Side-chain replacements in a nanobody against a DUF3567 protein

The target is a DUF3567 domain-containing protein from Betaproteobacteria, possibly one domain of a longer chain. The site is a mostly helical surface with both charged and hydrophobic side chains.

Target sequence: MRTIFNSDNYCVVLFPETPQGPAYEIMDKQGRREVFVDGDLAQAFKHKVSALMAEQPGEDEIDQFLAQFDGIMQTKLVFH

Starting nanobody: QVQLQESGGGLVQAGGSLRLSCAVSGITVSTYNMYWYRQAPGKQRELVAIILSSGQIYYADSAKGRFTISRDNTKNTVYLQMDNLKPEDTAVYYCNADRNYRDYWGQGTQVTVSS

All structures and outcomes here are computed, and nothing has been measured. Numbering runs sequentially along each chain, without an antibody scheme. Every replacement is made in the binder, on the best design so far, called the baseline.

Trial 1 changes tyrosine 58 to leucine in CDR2 and aspartate 103 to threonine in CDR3. Tyr58 rests on target Leu41 and Ile72, and Asp103 forms a salt bridge with target Lys48. Does this pair impair predicted binding?

Result: Yes, and the model cannot place the binder reliably. Losing the salt bridge is a plausible cause, though the two effects are not separated.

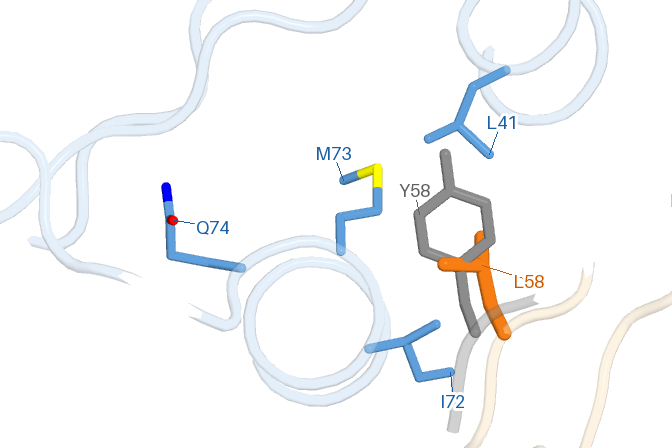
Tyrosine 58 to leucine near target Leu41 and Ile72, with the old side chain gray, the new one orange and target residues blue. Each close-up shows one of several predicted models, with close polar atoms joined by dashes; only those that persist from model to model count as bonds in the text.

Trial 2 changes asparagine 33 to alanine in CDR1, where it grazes target Ala44, and tyrosine 58 to glutamine, beside target Leu41 and Ile72. Does the modelled binder hold on any differently?

Result: Yes, it is predicted to hold on better, and both replacements enter the baseline. Ala33 still grazes Ala44, and Gln58 lies against Ile72. The binder's framework gains contacts with target Gln68, while its Asp98 loses a salt bridge to Lys48 and its Tyr101 leaves target His47. Smaller side chains may let the binder settle differently.

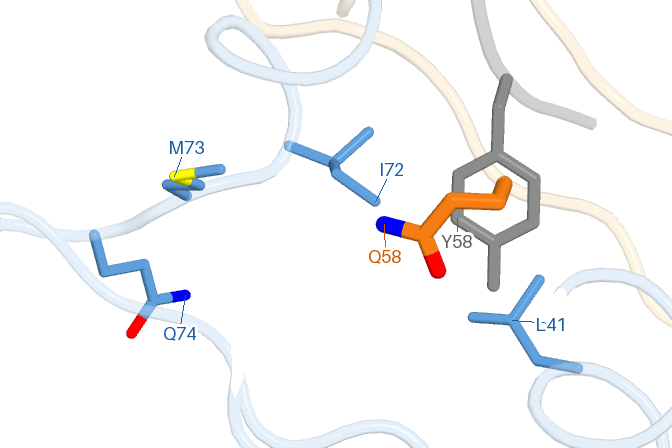
Tyrosine 58 to glutamine near target Leu41 and Ile72.

Trial 3 changes tyrosine 35 to isoleucine in CDR1, where the ring lies against target Lys48. What is the predicted consequence?

Result: Greatly reduced binding, with no dependable pose. A short, branched side chain probably cannot support the lysine's long hydrocarbon stem as a flat ring does.

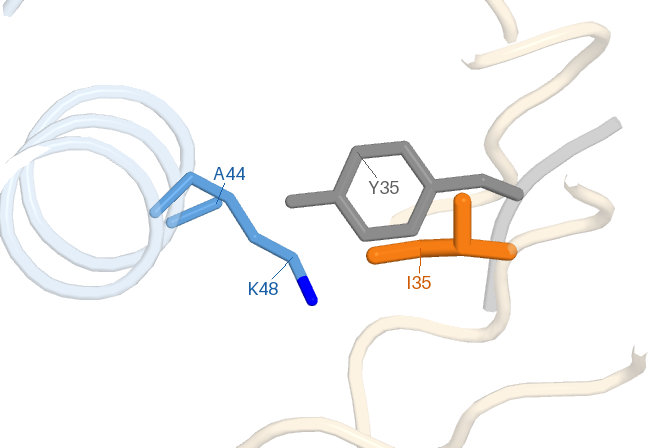
Tyrosine 35 to isoleucine near target Ala44 and Lys48.

Trial 4 changes leucine 52 to methionine and tyrosine 59 to arginine, both in CDR2. Leu52 packs against target Asp40 and Leu41, while Tyr59 skims target Gly71 and Ile72. Would predicted binding differ from the baseline?

Result: Yes, it is much weaker, and the binder's position becomes uncertain. Either a more flexible side chain at 52 or a new charge at 59 could be responsible.

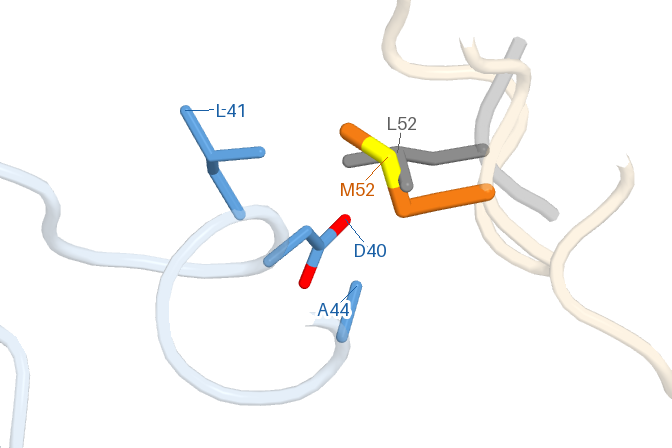
Leucine 52 to methionine near target Asp40, Leu41 and Ala44.

Trial 5 changes tyrosine 35 to threonine and, in CDR3, tyrosine 101 to methionine. These rings rest on target Lys48 and on target Ser50 and Ala51, respectively. Is predicted binding impaired?

Result: Yes, severely, and no reliable complex emerges. Removing the ring at 35 could be enough, given trial 3, so this says little about position 101.

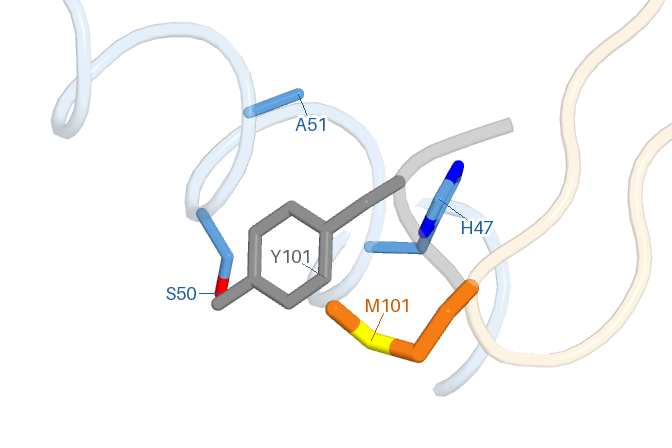
Tyrosine 101 to methionine near target His47, Ser50 and Ala51.

Trial 6 changes glutamine 58 to tyrosine, restoring the original residue where Gln58 meets target Ile72. Does the modelled hold change?

Result: Yes, it weakens. Tyr58 packs against target Leu41 instead of Ile72. Glutamine is therefore favored over tyrosine in this setting, perhaps because the ring fits less easily between the two.

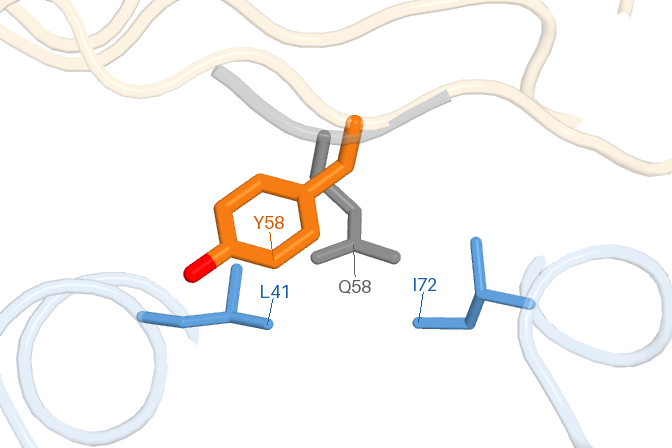
Glutamine 58 to tyrosine near target Leu41 and Ile72.

Trial 7 changes aspartate 98 to leucine in CDR3, where it sits against target Lys48. What follows for predicted binding?

Result: It is sharply reduced, and the model finds no convincing pose. Even without a salt bridge, a negative charge near the lysine may matter, or aspartate may help shape the loop.

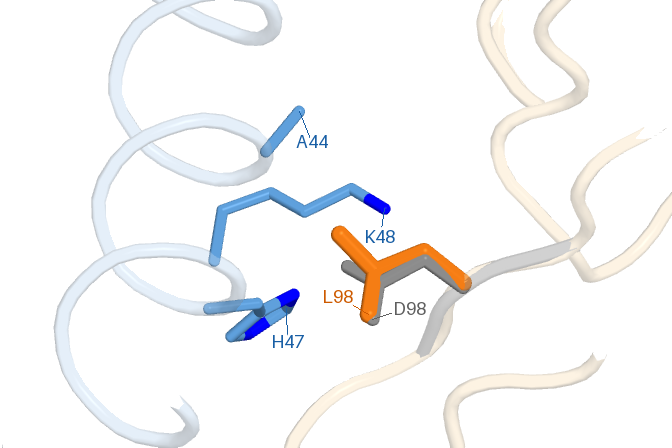
Aspartate 98 to leucine, laid onto the earlier design's pose, near target Ala44, His47 and Lys48.

Trial 8 changes arginine 99 to glycine and asparagine 100 to aspartate, two CDR3 residues that only brush target His47. Would the binder be expected to bind differently?

Result: Yes, far more weakly, with no trustworthy placement. Such light contacts do not explain the loss, although glycine might loosen the loop.

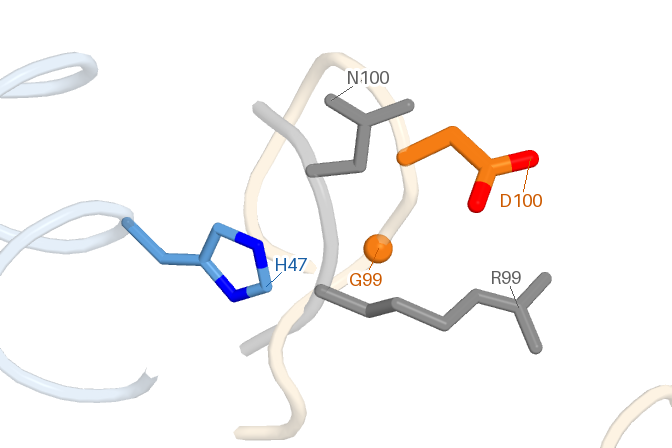
Arginine 99 to glycine and asparagine 100 to aspartate near target His47.

Trial 9 changes tyrosine 35 to glutamate, putting an acid where the ring meets target Lys48. Does this impair predicted binding?

Result: Yes, greatly, and the pose is unresolved. An opposite charge apparently cannot substitute for the ring's broad packing surface.

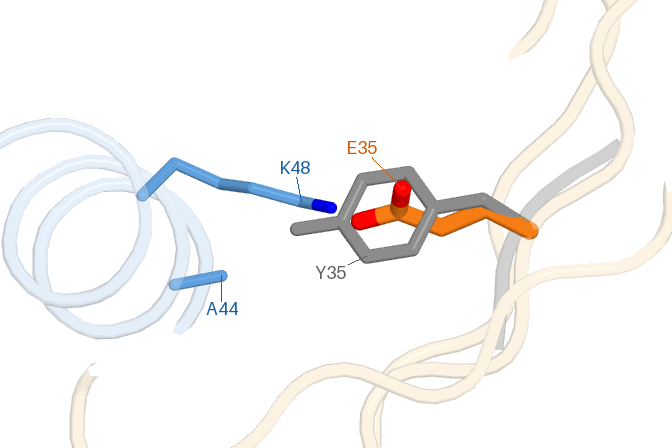
Tyrosine 35 to glutamate, laid onto the earlier design's pose, near target Ala44 and Lys48.

Trial 10 changes alanine 33 to aspartate, at a position just touching target Ala44. Does the modelled binder hold on differently?

Result: Yes, it is predicted to hold on better, and Asp33 joins the baseline. It lightly touches Ala44 and target His47, and the binder's Asn100 gains a hydrogen bond to His47. A small acid may suit the neighborhood of this histidine and Lys48.

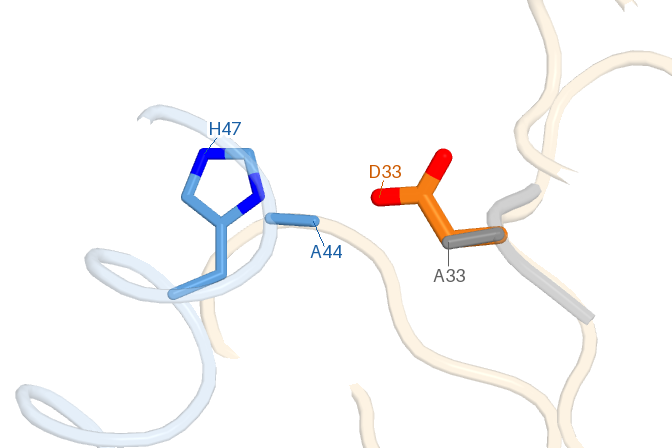
Alanine 33 to aspartate near target Ala44 and His47.

Trial 11 changes aspartate 33 to tryptophan and glutamine 58 to tryptophan. Asp33 grazes target Ala44 and His47, and Gln58 grazes target Leu41 and Ile72. What is the predicted effect?

Result: Much weaker binding, without a credible pose. Light contact need not mean spare room, and either large ring could crowd the interface.

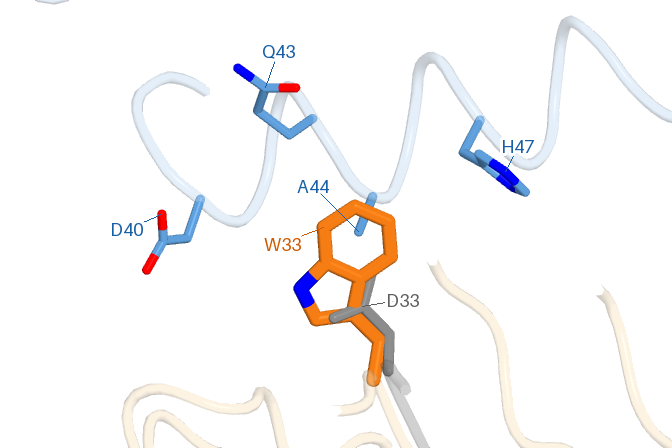
Aspartate 33 to tryptophan near target Asp40, Gln43, Ala44 and His47.

Trial 12 changes serine 54 to glutamate in CDR2, where the serine hydrogen-bonds to target Asp40. Would predicted binding differ from the baseline?

Result: Yes, it is far weaker. Glu54 presses against Asp40, probably trading a hydrogen bond for repulsion between two negative charges.

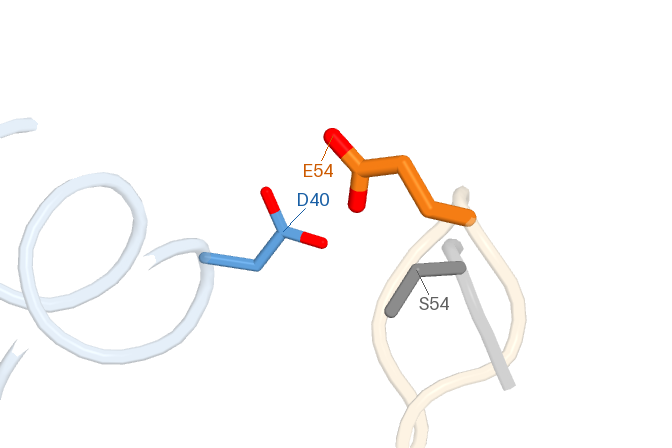
Serine 54 to glutamate near target Asp40.

Trial 13 changes asparagine 100 to aspartate, where Asn100 both packs against and hydrogen-bonds to target His47. Is predicted binding impaired?

Result: No, it is essentially intact, and the baseline keeps Asn100. Asp100 only brushes His47, so the hydrogen bond seems dispensable. This points toward Gly99 as the problem in trial 8, although that baseline had Ala33.

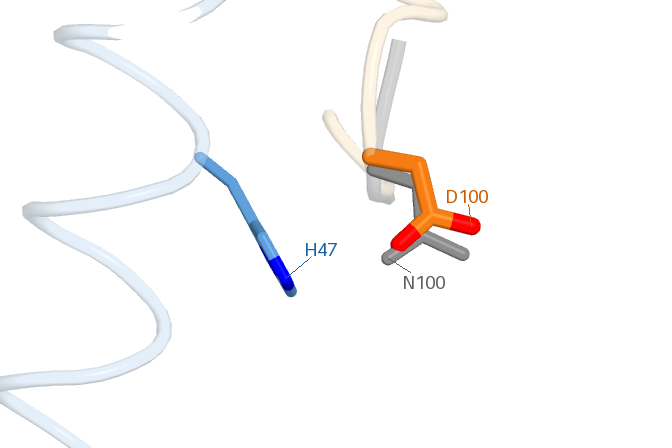
Asparagine 100 to aspartate near target His47.

Trial 14 changes tyrosine 35 to phenylalanine, against target Lys48, and serine 54 to phenylalanine, at the hydrogen bond to target Asp40. Does the modelled hold change?

Result: Yes, it weakens greatly. Phe35 still lies on Lys48, and Phe54 meets Asp40 with no hydrogen bond to offer. That mismatch is a likely cause, but the missing tyrosine hydroxyl could also contribute.

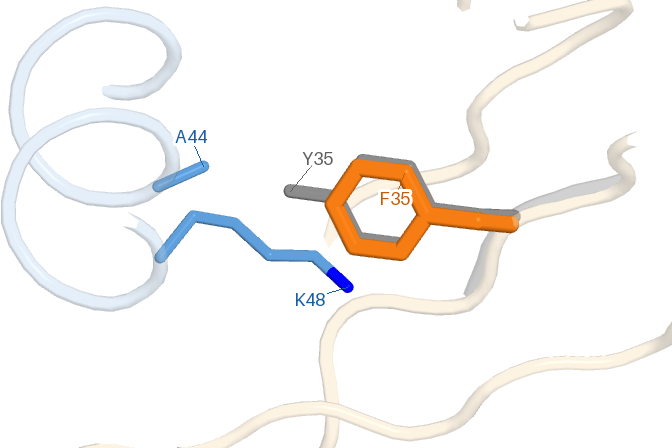
Tyrosine 35 to phenylalanine near target Ala44 and Lys48.

Trial 15 changes leucine 52 to alanine and arginine 99 to lysine. Leu52 covers target Asp40 and Leu41, while Arg99 skims target His47. What happens to predicted binding?

Result: It falls steeply. Ala52 hardly reaches Asp40, and Lys99 still skims His47. Binder residues Asp33, Ile50 and Ser54 gain packing against target Ala44, Leu41 and Asp40, respectively, without making up the loss. The missing leucine bulk is the likelier cause, though it is not tested alone.

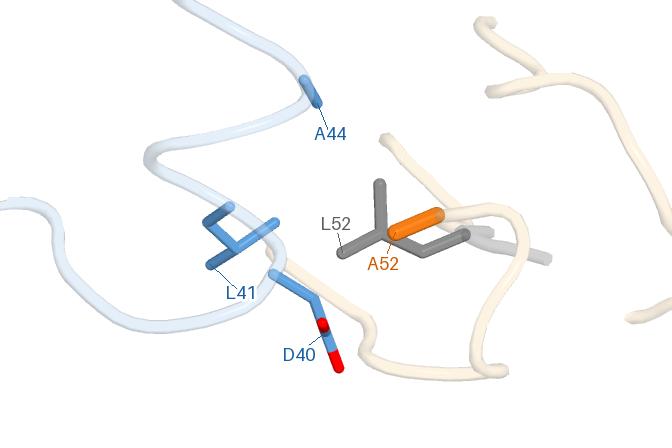
Leucine 52 to alanine near target Asp40, Leu41 and Ala44.

Trial 16 changes aspartate 98 to tryptophan, against target Lys48, and arginine 99 to phenylalanine, at the edge of target His47. Would the binder be expected to bind differently?

Result: Yes, much more weakly, and its placement is unreliable. As in trial 7, a hydrophobic residue displaces the acid beside Lys48, which may suffice whatever Phe99 does.

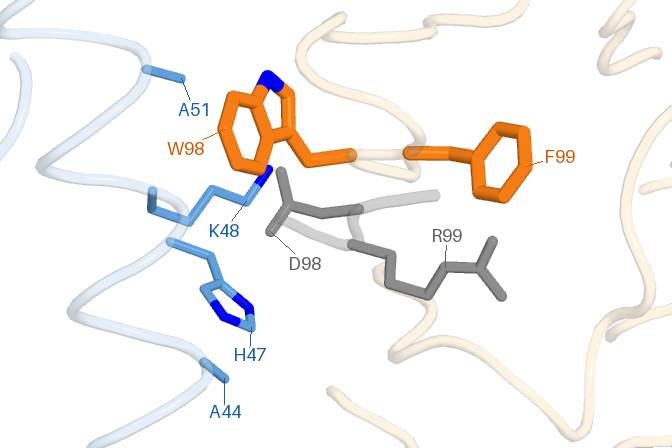
Aspartate 98 to tryptophan and arginine 99 to phenylalanine, laid onto the earlier design's pose, near target Ala44, His47, Lys48 and Ala51.

Trial 17 changes glutamine 58 to leucine and asparagine 100 to serine. Gln58 lightly touches target Leu41 and Ile72, and Asn100 hydrogen-bonds to target His47. Does this pair impair predicted binding?

Result: No, it improves it, and both replacements are kept. Leu58 nestles against Leu41 and Ile72, while Ser100 packs against His47 without the hydrogen bond. Leucine plausibly suits this hydrophobic patch, though neither replacement can be credited alone. Its presence here also casts suspicion on Thr103 in trial 1.

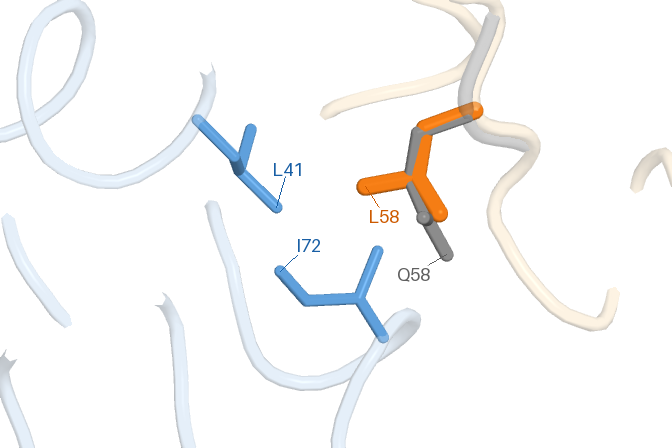
Glutamine 58 to leucine near target Leu41 and Ile72.

The best design overall is that of trial 17, which differs from the start by Asp33, Leu58 and Ser100. It is predicted to bind far better than the start, with moderate confidence in the modelled interface.

Final nanobody: QVQLQESGGGLVQAGGSLRLSCAVSGITVSTYDMYWYRQAPGKQRELVAIILSSGQILYADSAKGRFTISRDNTKNTVYLQMDNLKPEDTAVYYCNADRSYRDYWGQGTQVTVSS

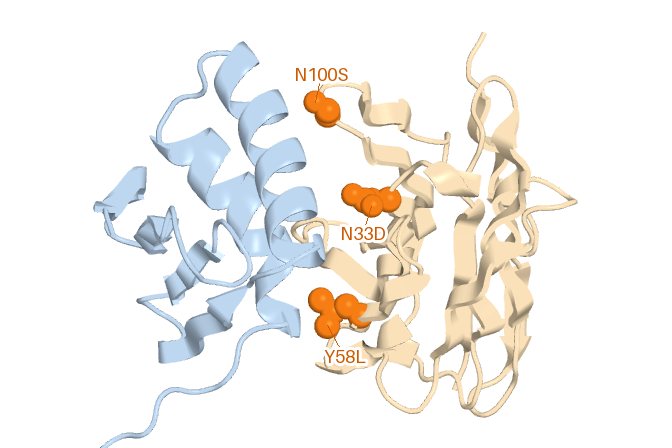
The final complex, with the target pale blue, the binder pale orange and side chains that differ from the start as orange spheres.

The predictions favor a binder that surrounds target Lys48 with the ring of Tyr35, a hydrogen bond from Asn96 and the acids Asp98 and Asp103. At target Asp40, they favor leucine at binder position 52 and a small hydrogen-bond donor, serine, at 54. The best design meets target Leu41 and Ile72 with a medium-sized hydrophobic residue at 58, and target His47 with small polar residues at 33 and 100. Its framework residues Tyr37, Arg45, Leu47, Ala60 and Asp61 engage target Gln68, Phe69 and Gly71, but these go untested.

The predictions argue against removing the ring at 35, making 98 hydrophobic or placing an acid at 54. With less certainty, because the replacements come in pairs, they also discourage tryptophan at 33 or 58, phenylalanine at 54, and giving up Leu52, Arg99 or Asp103.